# Mutations in an antibody Fv directed at an Aquisalinus thioesterase domain protein

The target was a thioesterase domain-containing protein from Aquisalinus.

Target sequence: MANSVPDLTPDALERIEKDIAGSGMSRWLNISATAENDGLSYRLGFAEGHIGNPVIRALHGGVISSFLESCARLELIARLSPGVHLRTTSVHTSYFRSSKAQDMLARISLQRVGRRFAFVEATGWQGEEDNVVARSAIGIRVIRSGEE

Starting Fv, numbered sequentially along each chain: VH: QVQLQQSDAELVKPGASVKISCKASGYTFTKYNMHWAKQKPEQGLEWIGYIKLPDGTMKYNEKFKGKATLTADKSSSTAYMQLNSLTSEDSAVYFCKRTPFEHWGQGTTLTVSS VL: DIQMTQSPASLSVSVGETVTITCRASENIGRNLAWYQQKQGKSPQLLVYAADNLFDGVPSRFSGSGSGTQYSLKINSLQSEDFGSYYCQHPDSKTLTFGGGTRLEIK

Predicted starting complex, target first:
């Protein structure tokens, strides 16, 4: 049970940064990653184009959901063999608080990583880590080179 | 190639202050946290604290609050640790360490002698 | 705060023997544990990460194991270059915690 999730590798951040650099979505979301003591942390760098509600200046819900989905994919890229292709099959996002016009941080919890499928939870917050703004449950199909 | 190059050994008198540097190369300095550790002769490693390089956030082991001050200069990719009010108990080898995983500085020997 | 209890503190052994060093965490650390070797006058060198992943270039006579609160480093068929100090280390989001160390000496 505890052994179903692949470990992070020492080169995880380099693999993440290469993927971010090659993705227009990641650049538009202004995603960056940093190595923490015990894993990876993801940041959405706020830009005015991310605003969904101009009256209260809240981030668009789709921006938040796309950010969390992108982080889930990046986490798997950091842990799986370089030859895999990832296809998101489901995203369910719960919103707990109005977001602010500022950066968002995220961390990823891998619930299950099988040969063909991964189930990932992404949590996004602003300010203190317990000030959770949104959480996504994300299903991802894992496709290896030479397979479907 | 990741390298953490620390400043040379220091010999100082009690009551003085010293600033130890750790210059990083071979990686993006602001993407990793920098930790510091103390090792007295023939003794184990003792964690001092860290600085997060993106924003400068710091955390100290309670034992070292007031003794150590951690800073960084992003433009030179250099982390610093200042040790204040030195006593003979501060004589040790001090290491910087990037997390996660394998990267340590070579160590800086501090000798506090009357 | 998580505490790491490492044992034994020191060990005298001969070349060719098999050695096991243990590290116990005060709470479940989820295999987030590394082992380092330190030769006298040198900085620590990574041997094992995430409990049982052998770092690149480390001889296969080293192996890590464990989960939850109990972890071990095993050295099969000890070589003369293996003498020195060994540390377990647990990182979390806020701190680094080192074990007290094990000094491995020639008998």
């Amino acid at each position: 049970m505890a052994n179903s999730v692949p470990d992070l590798t020492p080169d995880a951040l380099e693999r993440i940064e290469k993927d971010i650099a090659g993705s227009g979505m990641s650049r538009w979301l202004n995603i960056s990653a940093t190595a923490e003591n015990d894993g990876l942390s993801y940041r959405l760098g706020f830009a005015e184009g991310h605003i969904g509600n101009p009256v209260i200046r809240a981030l668009h819900g789709g921006v938040i959901s796309s950010f969390l989905e992108s982080c889930a994919r990046l986490e798997l890229i950091a842990r799986l063999s370089p030859g895999v292709h990832l296809r998101t099959t489901s995203v369910h996002t719960s919103y707990f608080r109005s977001s602010k016009a500022q950066d968002m941080l995220a961390r990823i919890s891998l619930q299950r990583v099988g040969r063909r499928f991964a189930f990932v939870e992404a949590t996004g917050w602003q300010g203190e880590e317990d000030n959770v703004v949104a959480r996504s449950a994300i299903g991802i199909r894992v496709i290896r080179s030479g397979e479907e | 190639q990741v390298q953490l190059q620390q400043s040379d050994a220091e010999l100082v008198k009690p009551g003085a202050s010293v600033k130890i540097s750790c210059k990083a190369s071979g990686y993006t300095f602001t993407k990793y946290n920098m930790h510091w550790a103390k090792q007295k002769p023939e003794q184990g490693l003792e964690w001092i604290g860290y600085i997060k390089l993106p924003d400068g956030t710091m955390k100290y082991n309670e034992k070292f609050k007031g003794k150590a001050t951690l800073t960084a200069d992003k433009s030179s990719s250099t982390a610093y640790m200042q040790l204040n009010s030195l006593t003979s108990e501060d004589s040790a080898v001090y290491f910087c360490k990037r997390t996660p995983f394998e990267h340590w500085g070579q160590g800086t020997t501090l000798t506090v002698s009357s | 705060d998580i505490q790491m209890t490492q044992s034994p503190a020191s060990l005298s052994v001969s070349v060719g023997e098999t050695v096991t060093i243990t590290c116990r965490a005060s709470e479940n650390i989820g295999r987030n544990l590394a082992w380092y070797q330190q030769k006298q006058g040198k900085s620590p060198q990574l041997l094992v990460y995430a409990a049982d992943n052998l770092f690149d270039g480390v001889p296969s006579r080293f192996s890590g194991s464990g989960s939850g609160t109990q972890y071990s480093l095993k050295i099969n068929s000890l070589q003369s270059e293996d003498f020195g100090s060994y540390y377990c280390q647990h990182p979390d989001s806020k701190t680094l915690t080192f074990g007290g160390g094990t000094r491995l000496e020639i008998k």

All structures and changes in binding were predicted by computation, and none was confirmed by measurement.

Step 1. Heavy Pro100Val was predicted to weaken binding greatly. In the starting Fv, which served as the first working design, this CDR-H3 proline rested against Ala35 in a strand of the target. The variant could not be placed reliably on the target. Since valine is also small and nonpolar, its branching near the backbone may have been the difficulty.

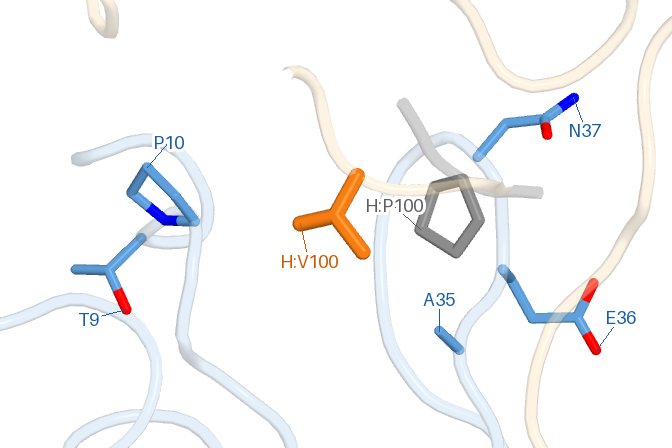
Heavy Pro100Val, with the old side chain in gray, the new one in orange, and target residues including Pro10, Ala35 and Asn37 in blue. Here and below, any dashes link polar atoms that lie close in one sampled model; the text counts only contacts that most of the models share.

Step 2. Carrying heavy Lys31Val + heavy Phe101Ser, the binder was severely impaired in predicted binding. Lys31 of CDR-H1 had touched target Leu13 and made a main-chain hydrogen bond with target Ala35, while Phe101 of CDR-H3 had covered target Pro10. No dependable complex emerged. Loss of the aromatic cover was a plausible cause, but neither mutation was tested alone.

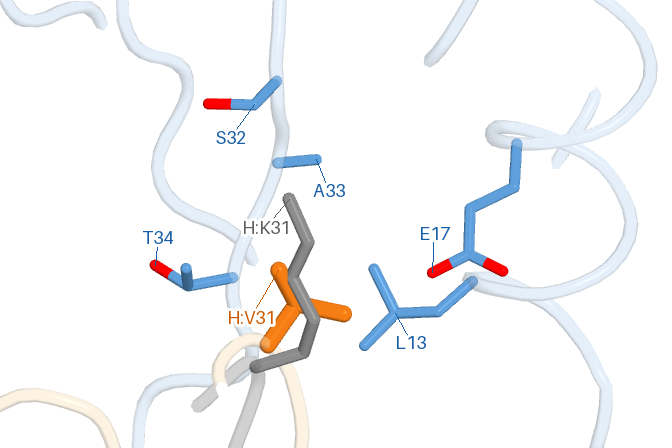
Heavy Lys31Val, shown with target Leu13, Glu17 and Thr34.

Step 3. With heavy Asn33Gln + heavy Thr99Pro installed, the Fv was expected to be an inferior binder. Both original side chains, in CDR-H1 and CDR-H3 respectively, had hydrogen-bonded to target Asn37. Glutamine reaches farther than asparagine and proline has no hydroxyl, so these bonds may have been disturbed, although the variant's position remained uncertain.

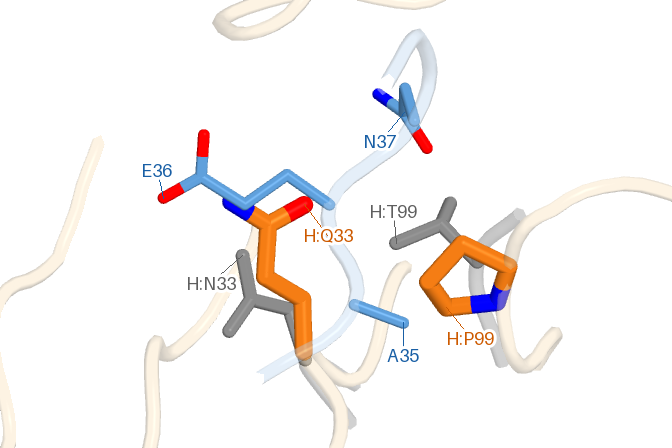
Heavy Asn33Gln + heavy Thr99Pro, shown with target Ala35, Glu36 and Asn37.

Step 4. The heavy Lys31Ser variant's predicted affinity rose above that of the working design. Serine gave up the contact with target Leu13 but kept the main-chain bond to target Ala35, and the backbone of light Thr95 gained a hydrogen bond to target Asn37. The smaller residue may have let the Fv settle differently. This variant became the working design.

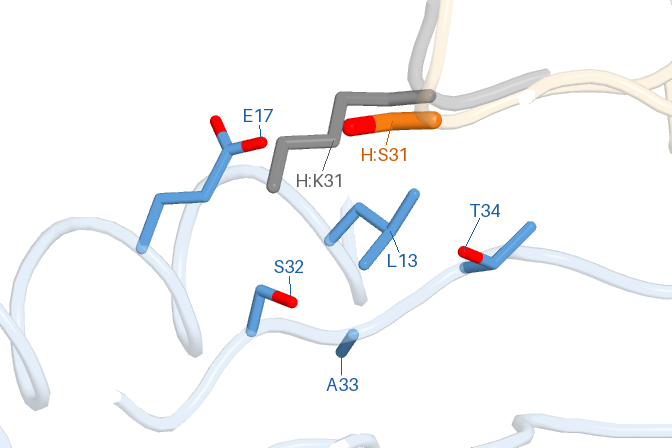
Heavy Lys31Ser, shown with target Leu13, Glu17 and Ala33.

Step 5. As far as predicted binding went, light Tyr49Trp was highly detrimental. This framework tyrosine lay against target Thr9 and Pro10, and tryptophan extended the contact to target Asp7 and Leu8. The contacts did not explain the loss, but they showed that a broader footprint need not be a more favorable one.

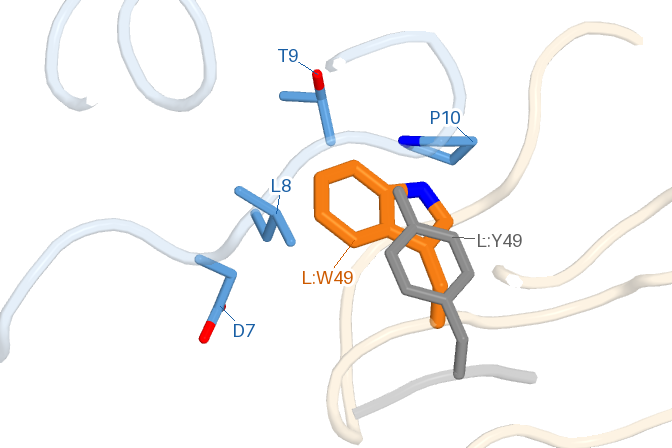
Light Tyr49Trp, shown with target Asp7, Leu8, Thr9 and Pro10.

Step 6. Heavy Pro100Leu left computed binding about as it was. Leucine lay against target Ala35 as proline had. Nearby, heavy Thr99 exchanged its hydrogen bond to target Asn37 for one to the Ala35 backbone, and heavy Phe101 lost touch with target Thr9. The proline ring thus appeared dispensable, despite the result with valine. The working design was not changed.

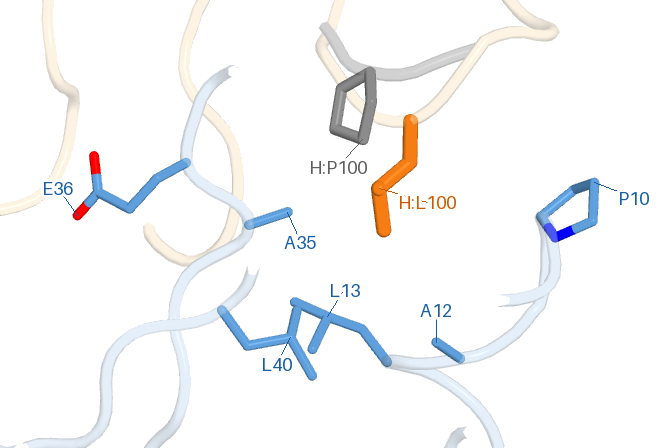
Heavy Pro100Leu, shown with target Leu13, Ala35 and Leu40.

Step 7. Carrying heavy Ser31Gly + light Thr95Asp, the Fv was predicted to bind far less well, and its orientation was unresolved. Both positions had bonded through their backbones, heavy 31 to target Ala35 and light 95 to target Asn37. Glycine may have loosened CDR-H1, or aspartate in CDR-L3 may have been repelled by target Glu36 and Asp38.

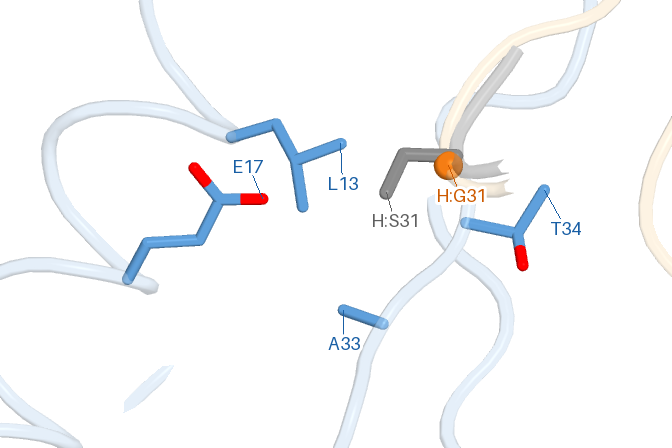
Heavy Ser31Gly, shown with target Leu13, Glu17, Ala33 and Thr34.

Step 8. With light Tyr49Met + light Asn53Lys installed, the Fv was modelled as a much inferior binder, with no trustworthy fit to the target. The mutations removed the ring lying on target Thr9 and Pro10 and the CDR-L2 amide bonded to target Asp7. Lysine could in principle pair with that aspartate, but complementary charge was not enough in this combination.

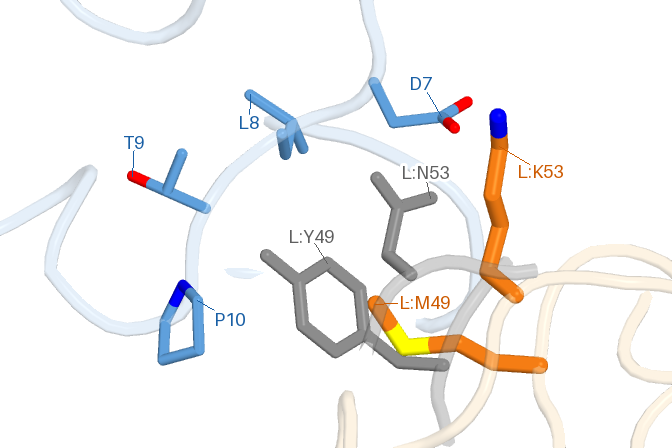
Light Tyr49Met + light Asn53Lys, shown with target Asp7 through Pro10.

Step 9. For heavy Thr99Lys + light Tyr49Leu + light Ser93Asn, computed affinity sank far below that of the working design. Heavy Thr99 had bonded to target Asn37, light Tyr49 had covered target Thr9 and Pro10, and light Ser93 in CDR-L3 had only grazed target Asn37 and Asp38. No reliable structure resulted, and crowding by lysine and loss of the aromatic ring both remained possible causes.

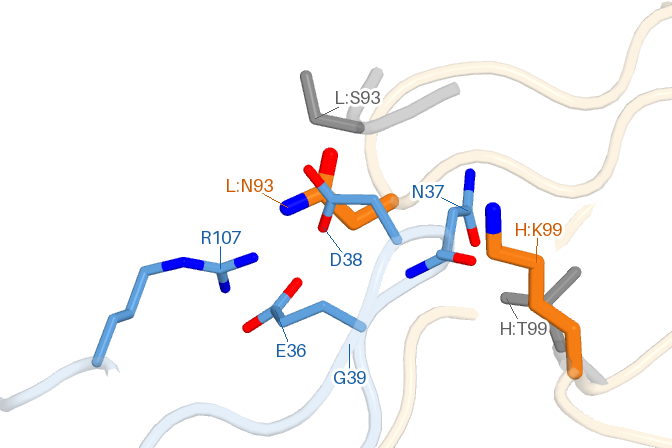
Light Ser93Asn + heavy Thr99Lys, with the variant superimposed on the earlier design's pose, near target Glu36, Asn37 and Asp38.

Step 10. In terms of predicted binding, heavy Phe101Leu + light Arg31Thr was strongly detrimental. The phenylalanine had lain on target Thr9 and Pro10, and the CDR-L1 arginine had formed a salt bridge with target Asp7. The pair therefore took both an aromatic face and a positive charge away from the same target loop. Either could have mattered, and the new contacts could not be established.

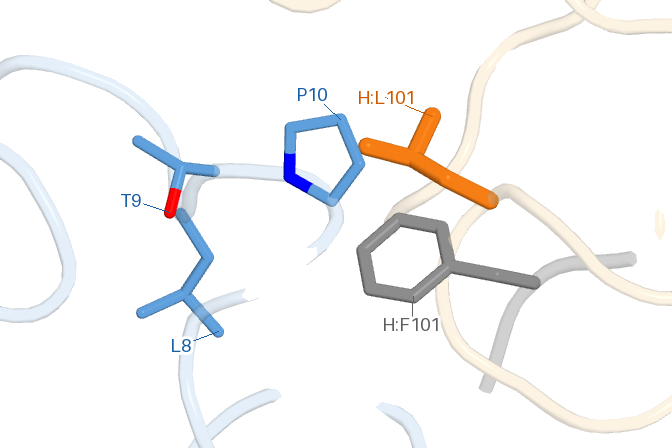
Heavy Phe101Leu, shown with target Leu8, Thr9 and Pro10.

Step 11. Heavy Ser31Lys + heavy Asn33Gln + heavy Leu53Pro left predicted binding essentially unchanged. The restored lysine kept the main-chain bond to target Ala35, touched target Leu13, paired with target Glu17 and bonded to the backbone of target Ala33. Glutamine preserved the hydrogen bond that heavy Asn33 was by then making to target Glu36, and heavy 53 had no lasting contact before or after. Although the light Ser93 backbone also reached target Asp38, the added contacts brought no net gain, and the set was not adopted.

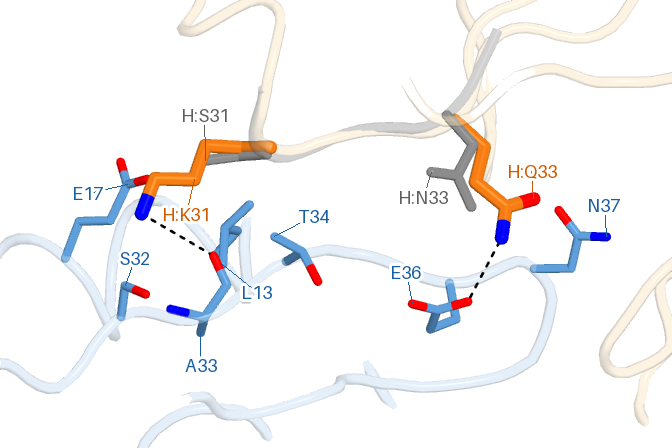
Heavy Ser31Lys + heavy Asn33Gln, shown with target Leu13, Glu17, Ala33 and Glu36.

Step 12. Carrying heavy Asn33Asp, the binder was greatly impaired in computed binding and had no well-defined position on the target. Aspartate is nearly the same size as asparagine, but it replaces a hydrogen-bond donor with a negative charge. Because the partner had been target Glu36, repulsion between carboxylates was a likely explanation.

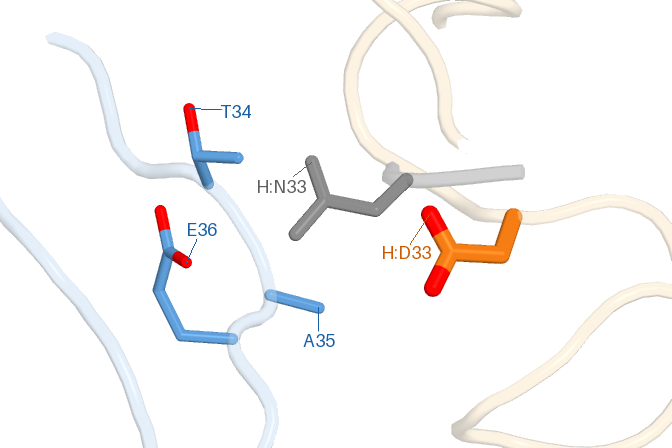
Heavy Asn33Asp, shown with target Thr34, Ala35 and Glu36.

Step 13. With light Asn53Leu installed, the Fv was expected to be a far poorer binder, and no convincing complex was obtained. Leucine resembles asparagine in shape, but its side chain cannot hydrogen-bond to target Asp7. This single mutation suggested that the aspartate needed a polar partner here.

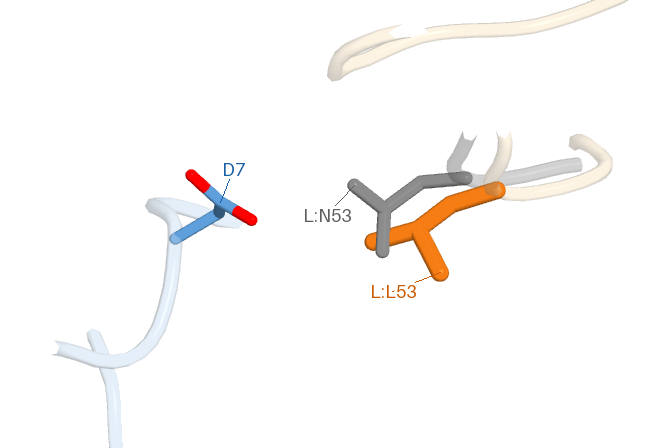
Light Asn53Leu, shown with target Asp7.

Step 14. The modelled affinity of the heavy Asp55Glu + light Pro91Ser variant rose above that of the working design. In CDR-H2, aspartate had made no persistent contact, whereas the longer glutamate formed a salt bridge with target Arg43. In CDR-L3, serine stayed against target Asn37 and added a hydrogen bond to its backbone. Heavy Asn33 switched from target Glu36 to Asn37, the light Ser93 backbone bonded to target Asp38, and light Thr95 lost its bond to target Asn37. Either mutation could have supplied the gain, and both were carried forward.

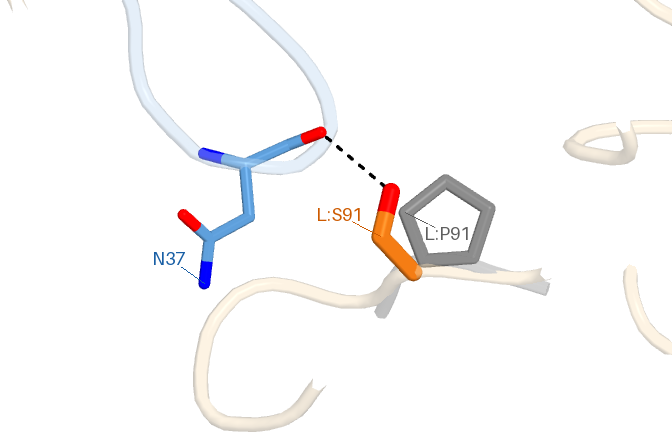
Light Pro91Ser, shown with target Asn37.

Step 15. As far as predicted binding went, heavy Pro100Leu + heavy Phe101Tyr + light Asp52Thr was highly beneficial. Leucine stayed on target Ala35, and tyrosine kept target Pro10 while releasing target Leu8 and Thr9. Threonine in CDR-L2 made no stable contact, but it removed a negative charge close to target Asp7. Heavy Tyr50 came against target Asn37, heavy Thr99 engaged target Glu36 and the Ala35 backbone, and light Asp92 lost a backbone bond to target Asn37. Relief of repulsion was an attractive explanation, since the leucine alone had been neutral in step 6, but it was not isolated. All three mutations entered the working design.

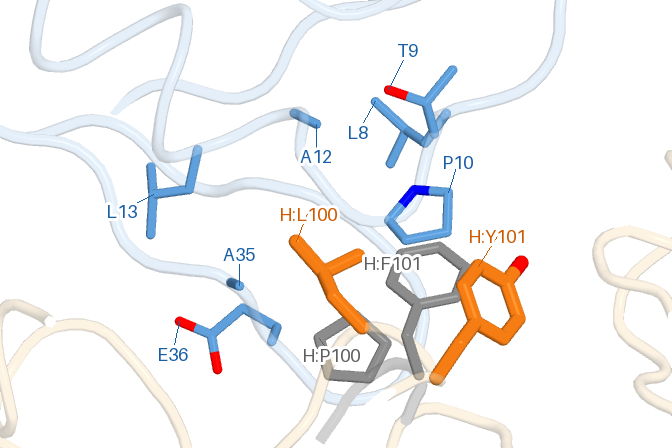
Heavy Pro100Leu + heavy Phe101Tyr, shown with target Thr9, Pro10, Leu13 and Ala35.

Step 16. Heavy Lys52Phe + light Tyr49Gln + light Ser93His was computed to weaken binding sharply. Phenylalanine in CDR-H2 traded a salt bridge with target Glu36 for contact with target Thr34 and Leu105, and glutamine lost hold of target Thr9 and Pro10. Histidine hydrogen-bonded to target Asp38 and Arg107. The Fv shifted, parting heavy Glu55 from target Arg43, and heavy Asn33 and Tyr50 from target Asn37. The new contacts apparently failed to compensate for those lost.

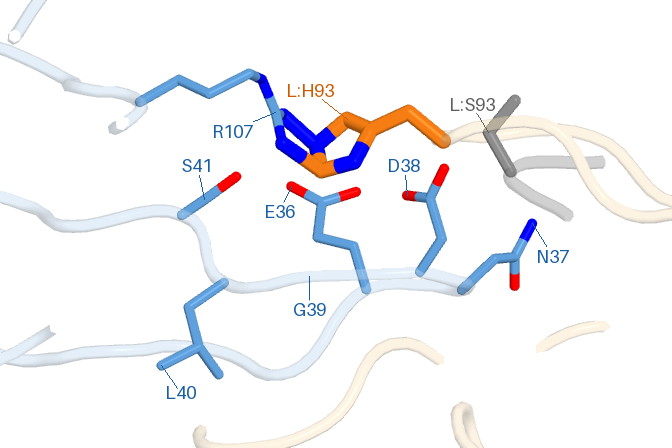
Light Ser93His, shown with target Glu36, Asn37, Asp38 and Arg107.

Step 17. Carrying heavy Leu100Lys + light Tyr49Phe, the binder was much impaired in predicted binding and could not be positioned with any certainty. Lysine brought a charge to the nonpolar contact with target Ala35, while phenylalanine removed the hydroxyl from the ring on target Thr9 and Pro10. The cost of burying a charge was a reasonable explanation, but a role for the hydroxyl could not be excluded.

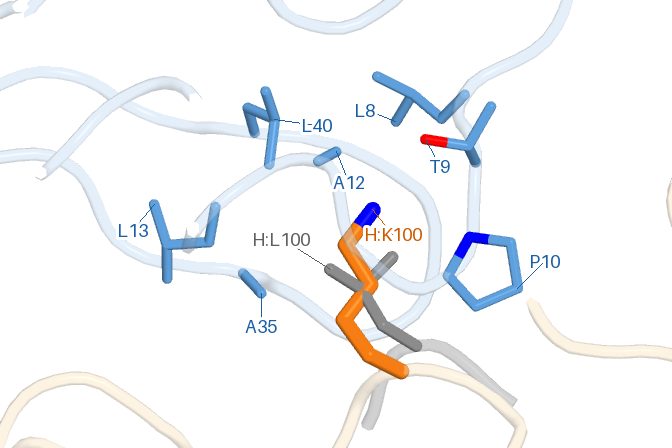
Heavy Leu100Lys, with the variant superimposed on the earlier design's pose, near target Leu13, Ala35 and Leu40.

The best design overall was the working design from step 15: VH: QVQLQQSDAELVKPGASVKISCKASGYTFTSYNMHWAKQKPEQGLEWIGYIKLPEGTMKYNEKFKGKATLTADKSSSTAYMQLNSLTSEDSAVYFCKRTLYEHWGQGTTLTVSS VL: DIQMTQSPASLSVSVGETVTITCRASENIGRNLAWYQQKQGKSPQLLVYAATNLFDGVPSRFSGSGSGTQYSLKINSLQSEDFGSYYCQHSDSKTLTFGGGTRLEIK

It carried heavy Lys31Ser + Asp55Glu + Pro100Leu + Phe101Tyr and light Asp52Thr + Pro91Ser. It was predicted to bind far better than the starting Fv, and its interface was modelled with confidence.

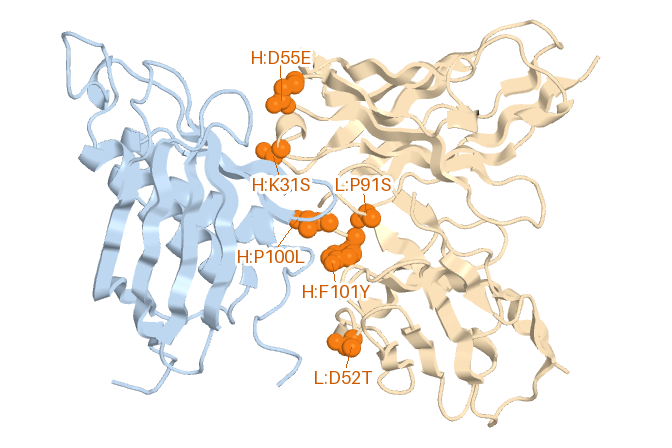
The whole final complex, with the target in pale blue, the binder in pale orange and the side chains that differ from the start as orange spheres.

The predictions favored a binder that held two parts of the target. On the target loop from Asp7 to Pro10, they favored aromatic rings against the proline, supplied by heavy Tyr101, light Tyr49 and light Phe55. Target Asp7 was best served by a positive charge from light Arg31, an amide from light Asn53 and probably an uncharged residue at light 52.

Along target Ala35 to Asp38, they favored serine at heavy 31, bonding through its backbone to Ala35, with heavy Tyr32 and a leucine or proline at heavy 100 against that alanine. Heavy Thr99 also bonded to its backbone. Target Asn37 was met by hydrogen bonds from heavy Asn33, heavy His35, light Ser91 and the light Ser93 backbone, and by the ring of heavy Tyr50. Heavy Lys52 and Glu55 supplied complementary charges for target Glu36 and Arg43.

The predictions disfavored aspartate at heavy 33, valine at heavy 100, leucine at light 53 and tryptophan at light 49. Every other variant that replaced light Tyr49 also fared poorly, as did those with a nonaromatic residue at heavy 101 or lysine at heavy 99 or 100, although these changes were tested only in combination. Overall, matched charges, well-placed hydrogen bonds and preserved aromatic contacts were favored over simply touching more of the target.